The target was a transcriptional regulator from Mesorhizobium, possibly a single domain of it: MSRKRFAHSGQAGGPAKAQDALTKAYLRVFSGQDGEMVLADLTAATGYYRRPSYGEWLAKTKTPNGFELHSALSNARAEVVQHIMGFLTLDEAQLAALEKAARAEGR

The starting design was a 72-residue minibinder: SVVEEAFRKASALFGKFLSKLQKRVEESALGISPEGEFTAKDVLELFEEFAKEFDKLAAEYIKKFQEEEANN

The site was a largely helical, hydrophobic surface running from target Leu22, Tyr26 and Val29, past Leu42 and Val80, to Leu69 and Leu73. The binder covered it with two helices and a connecting loop, forming salt bridges to target Arg28 and Arg77. However plausible they look, the structures and binding effects here were all computed, not measured. Each mutant was built from and compared with the baseline, meaning the best design up to that point.

## Mutant 1: Ile62Leu

The edit evaluated was Ile62Leu, and the result was a looser predicted binder than the baseline. Binder Ile62, in the second helix, had rested against target Trp57, Leu69 and His70. With leucine, the complex could not be modelled reliably. The branching of the side chain may have mattered, but there were no dependable new contacts to check.

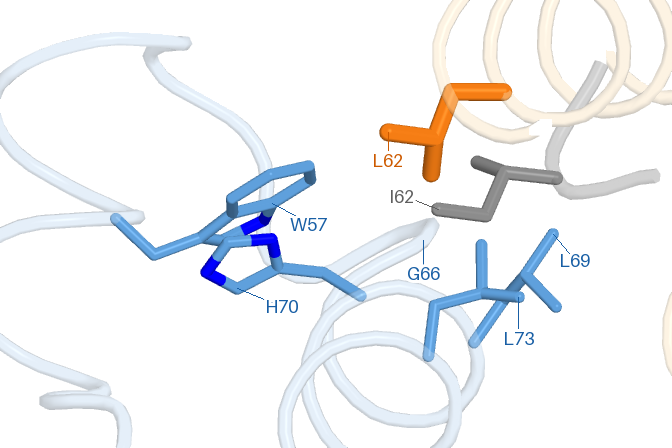
Ile62Leu, with the old side chain in gray, the new one in orange, and target Trp57, Gly66, Leu69, His70 and Leu73 in blue. Here and below, any dashes link polar atoms that lie close in one sampled model; the text goes by what most predictions agree on, which may be fewer bonds.

## Mutant 2: Ser19Asp

For Ser19Asp, predicted binding was steady. Binder Ser19, in the first helix, had only grazed target Phe6, and aspartate found no lasting partner, so there was apparently little at stake. Serine stayed.

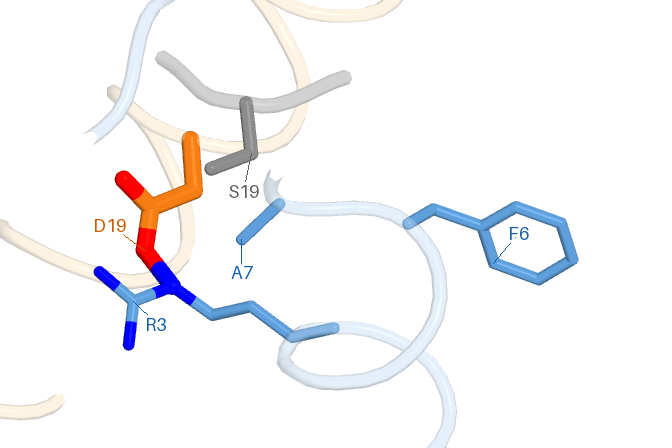
Ser19Asp with target Arg3, Phe6 and Ala7.

## Mutant 3: Gln22Val, Phe38Trp, Thr39Ser, Ile62Asn

With Gln22Val, Phe38Trp, Thr39Ser and Ile62Asn in place, modelled binding was weaker than for the baseline. Binder Gln22 and Thr39 had been marginal, but loop residue Phe38 had lain against target Ala25 and Val29. A bulkier ring there, or a polar replacement for Ile62, could have disturbed packing. No reliable structure emerged, and the cause stayed open.

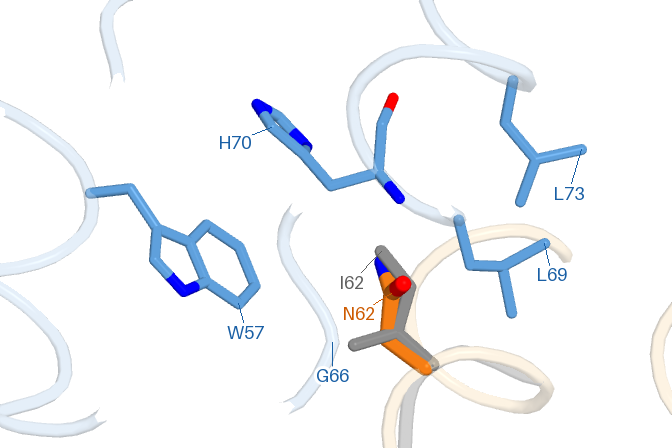
Ile62Asn, laid onto the earlier design's pose, with target Trp57, Leu69, His70 and Leu73.

## Mutant 4: Phe7Ala, Val25Leu

Here Phe7Ala and Val25Leu were evaluated, giving a far tighter predicted binder. In the first helix, Val25 had touched target Leu22 and Ala25, and the longer leucine also reached Tyr26 and Val29. Binder Ala7 gave up the old ring's contact with target Ala72, while Ile62 lost target Leu69 and His70. Better filling of the patch around target Tyr26 was a plausible explanation, though neither edit was tested alone. Both entered the baseline.

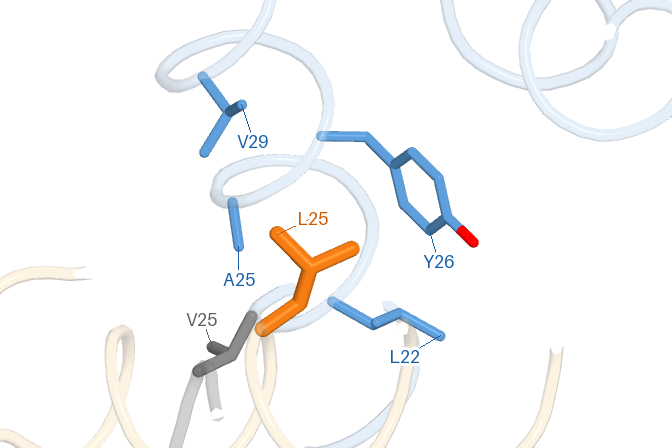
Val25Leu with target Leu22, Ala25, Tyr26 and Val29.

## Mutant 5: Glu26Leu

For Glu26Leu, computed binding was higher. Glutamate at this first-helix position had scarcely met target Leu22, whereas leucine settled against it. A nonpolar neighbour probably suited that side chain better than a carboxylate, which is costly to remove from water. The edit was kept.

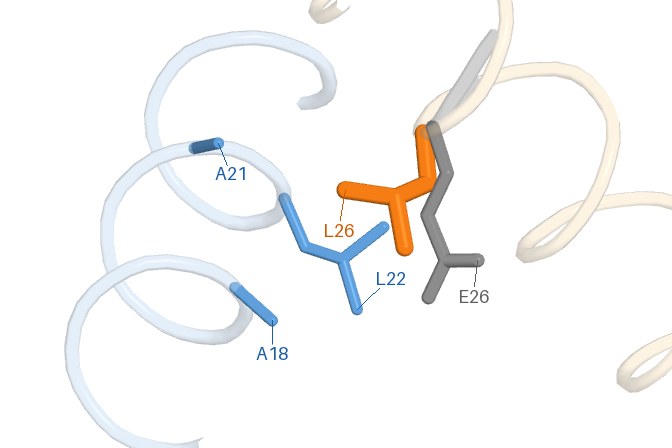
Glu26Leu with target Ala18, Ala21 and Leu22.

## Mutant 6: Leu44Phe

With Leu44Phe in place, predicted binding was about the same as for the baseline. Binder Leu44, in the second helix, already touched target Val38. The ring also reached target Asp41, but binder Glu48 came close to that like charge, perhaps offsetting any benefit. Leucine stayed.

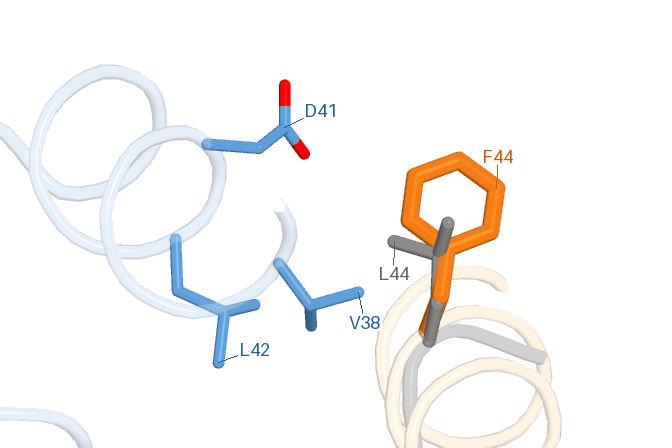
Leu44Phe with target Val38, Asp41 and Leu42.

## Mutant 7: Ile32Ala, Val43Leu

The pair under test was Ile32Ala and Val43Leu, and the mutant was predicted to bind about as tightly as the baseline. Binder loop position 32 had no persistent contact before or after, and either side chain at 43 met target Phe30. Contacts elsewhere were both gained and lost, and neither edit was kept.

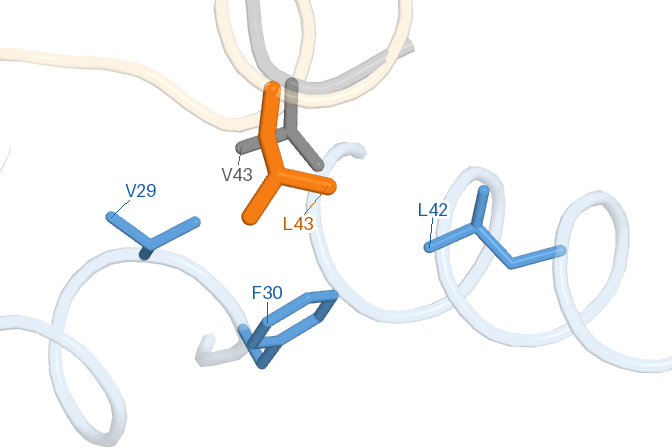
Val43Leu with target Val29, Phe30 and Leu42.

## Mutant 8: Leu25Val, Glu37Gly

For Leu25Val with Glu37Gly, modelled binding was far lower. Valine retained target Ala25 but no longer reached Leu22, Tyr26 or Val29. Glycine removed the loop's salt bridge to target Arg28, and binder Gln22 lost a hydrogen bond to target Tyr26. Both packing and charge pairing may have contributed, in unknown shares.

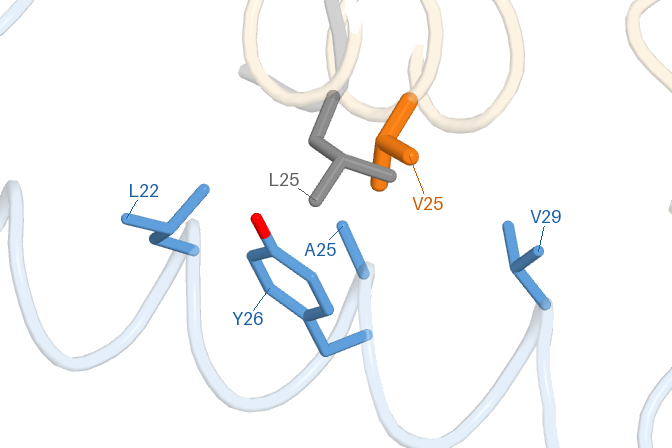
Leu25Val with target Leu22, Ala25, Tyr26 and Val29.

## Mutant 9: Phe38Asp, Ala40Trp, Leu44Asn, Glu69Leu

With Phe38Asp, Ala40Trp, Leu44Asn and Glu69Leu in place, predicted binding was far weaker. Binder Ala40 had sat against target Asp34 and Val38, Leu44 had shared Val38, and the backbone of Phe38 had hydrogen-bonded to target Arg28. Crowding at 40 and lost hydrophobic contact at 44 were possible causes, but the mutant gave no trustworthy complex to inspect.

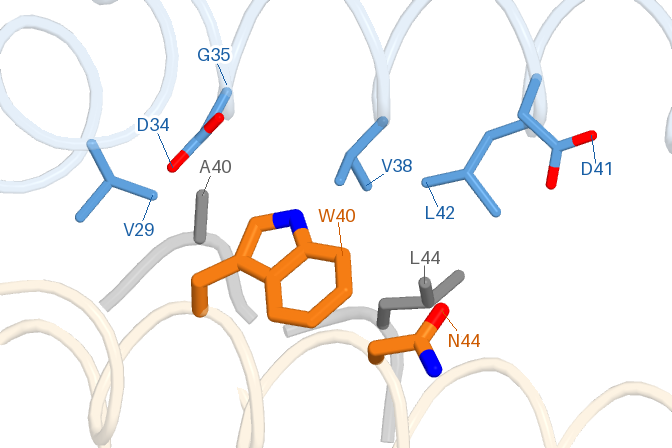
Ala40Trp and Leu44Asn with target Val29, Asp34, Gly35, Val38, Asp41 and Leu42.

## Mutant 10: Phe47Arg

Phe47Arg was evaluated alone and gave a far looser predicted binder. From the second helix, Phe47 had nestled among target Leu42, Ala45, Thr46 and Val80. Arginine kept only Leu42 of these and formed a salt bridge with target Asp41. The charge pair apparently could not replace a ring in this mostly nonpolar pocket.

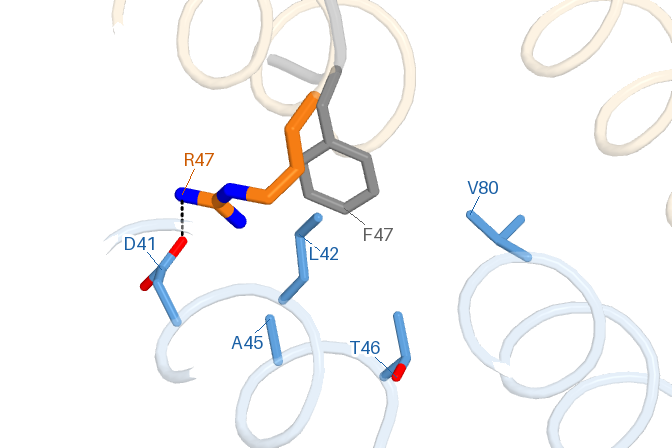
Phe47Arg with target Asp41, Leu42, Ala45, Thr46 and Val80.

## Mutant 11: Leu18Ala

For Leu18Ala, computed binding was higher. Both side chains touched target His83 from the first helix. Binder Phe14, Val43 and Phe54 picked up target His83, Val38 and Ala76 respectively, although Gln22 lost hydrogen bonds to target Tyr26 and His83. The smaller residue may have let the helices settle differently, but the contacts gave no clear explanation. Ala18 joined the baseline.

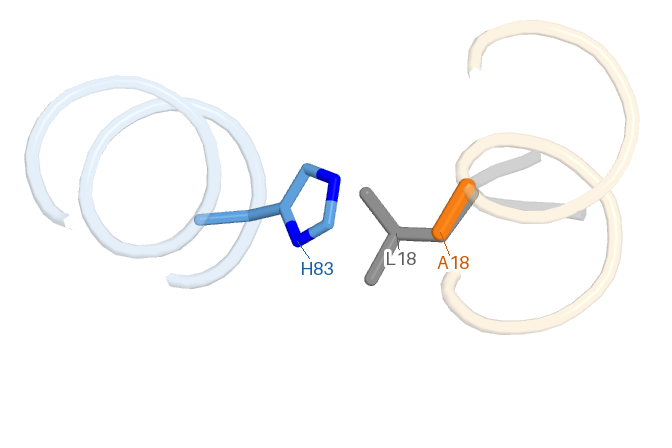
Leu18Ala with target His83.

## Mutant 12: Phe50Met

With Phe50Met in place, modelled binding was weaker than for the baseline. Binder Phe50, in the second helix, had pressed against target Val80, which methionine only brushed. A broad, rigid ring probably covered that valine better than a flexible chain.

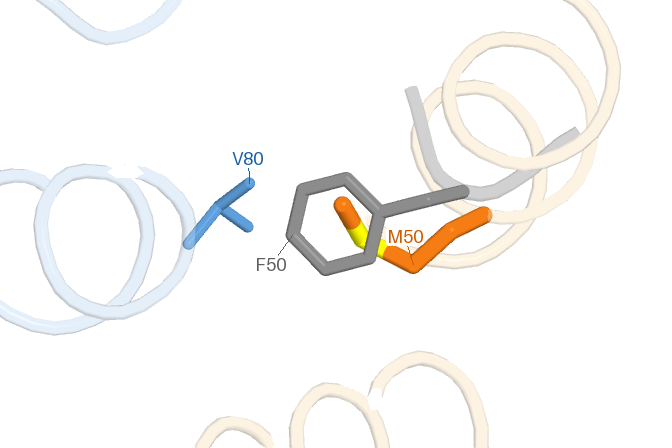
Phe50Met with target Val80.

## Mutant 13: Gln22Asn, Leu57Ile, Ala58Trp, Phe65Gln

The combination evaluated was Gln22Asn, Leu57Ile, Ala58Trp and Phe65Gln, and it made a tighter predicted binder. Where binder Gln22 had simply leaned on target Tyr26 and His83, asparagine hydrogen-bonded to both. In the second helix, Ala58 had reached only target Leu73, while tryptophan also covered His70, Ser74 and Arg77. Binder position 57 remained peripheral, and Gln65 kept target Leu69 but lost Asn65 and Gly66. The hydrogen bonds and the large ring could each have helped, but neither was isolated. All four edits were carried forward.

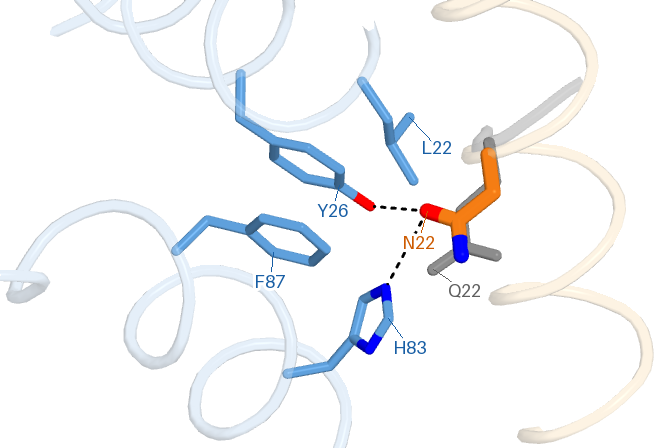
Gln22Asn with target Leu22, Tyr26, His83 and Phe87.

## Mutant 14: Leu25Met, Ile32Glu

For Leu25Met with Ile32Glu, predicted binding held steady. Methionine kept leucine's contacts and added target Leu22 and Phe30, while binder position 32 stayed at the fringe. Binder Leu26 and Val43 lost target Ala21 and Val38 respectively, possibly cancelling the gain. The baseline was unchanged.

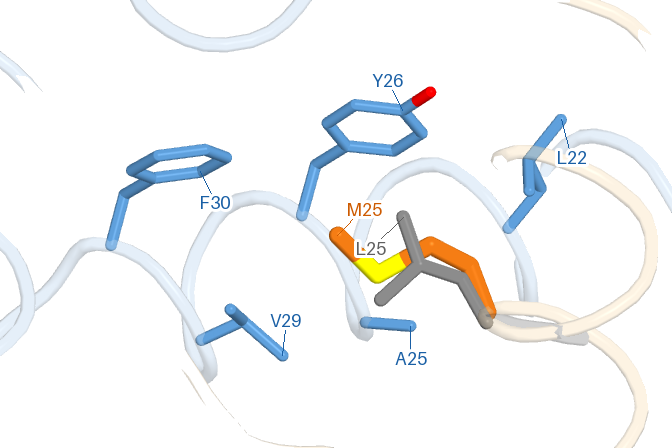
Leu25Met with target Leu22, Ala25, Tyr26, Val29 and Phe30.

## Mutant 15: Leu44Tyr

With Leu44Tyr in place, computed binding was about the same as for the baseline. Tyrosine retained target Val38 and added Leu42. As with phenylalanine, a ring seemed to fit here without offering an advantage, and leucine stayed.

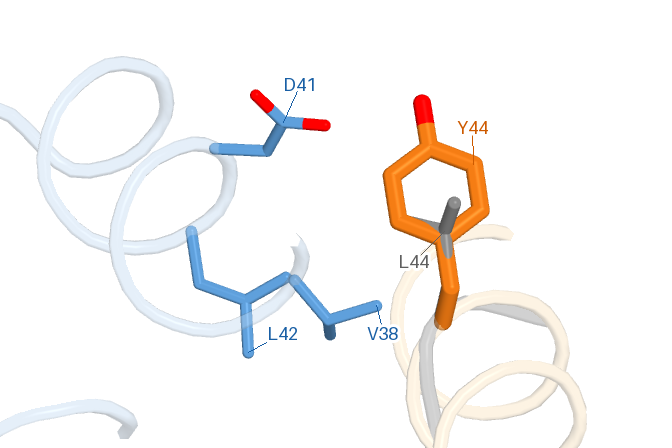
Leu44Tyr with target Val38, Asp41 and Leu42.

## Mutant 16: Ala6Ser, Phe14Ala, Leu21Ile, Ile32Arg

Ala6Ser, Phe14Ala, Leu21Ile and Ile32Arg were evaluated together, and the result was a far looser predicted binder. In the first helix, Phe14 had covered target Glu79, Val80 and His83, whereas alanine met only Ala76. Binder Phe50 and Phe54 also lost target Val80 and Leu73 respectively. Binder Ser6 touched target Leu69, Ile21 kept target Tyr26, and Arg32 remained marginal. Removing the ring was the likeliest cause, though it was not tested separately.

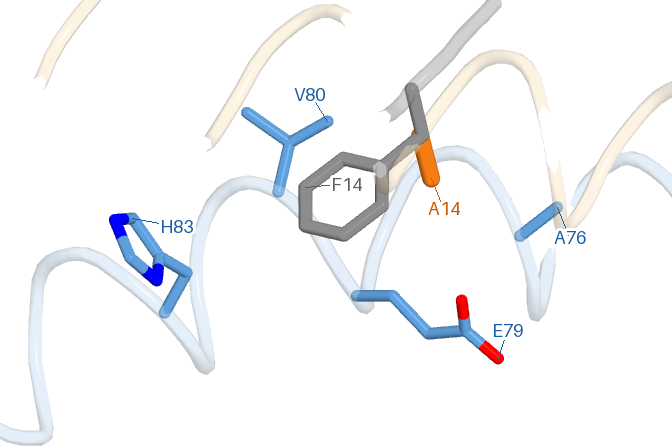
Phe14Ala with target Ala76, Glu79, Val80 and His83.

## The best design and what the predictions favored

Mutant 13 was the best overall, with predicted binding far stronger than that of the starting design: SVVEEAARKASALFGKFASKLNKRLLESALGISPEGEFTAKDVLELFEEFAKEFDKIWAEYIKKQQEEEANN

It carried Phe7Ala, Leu18Ala, Gln22Asn, Val25Leu, Glu26Leu, Leu57Ile, Ala58Trp and Phe65Gln, and its interface was modelled with confidence.

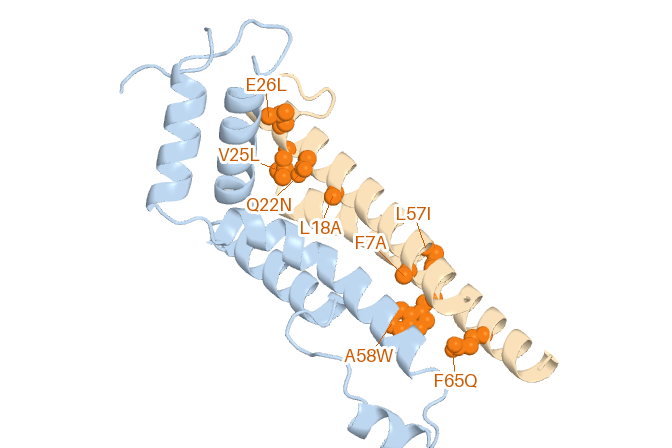
The whole final complex, with the target in pale blue, the binder in pale orange, and side chains that differ from the start as orange spheres.

The predictions favored an aromatic core of binder Phe14, Phe47 and Phe50 around target Val80, with single edits supporting the latter two. They also favored leucine at binder position 26, against target Leu22, and a small residue at 18, beside target His83.

Less direct evidence, from combined edits, pointed to leucine or methionine at binder position 25, a hydrogen-bonding asparagine at 22, tryptophan at 58, and glutamate at 37 to pair with target Arg28. Binder position 44 accepted leucine or an aromatic ring about equally.

The changes to avoid were a charged arginine at binder position 47, methionine at 50 and, at least in the starting design, leucine at 62. Shrinking Phe14, replacing Phe38 or enlarging Ala40 also looked risky, although each was tried only alongside other edits.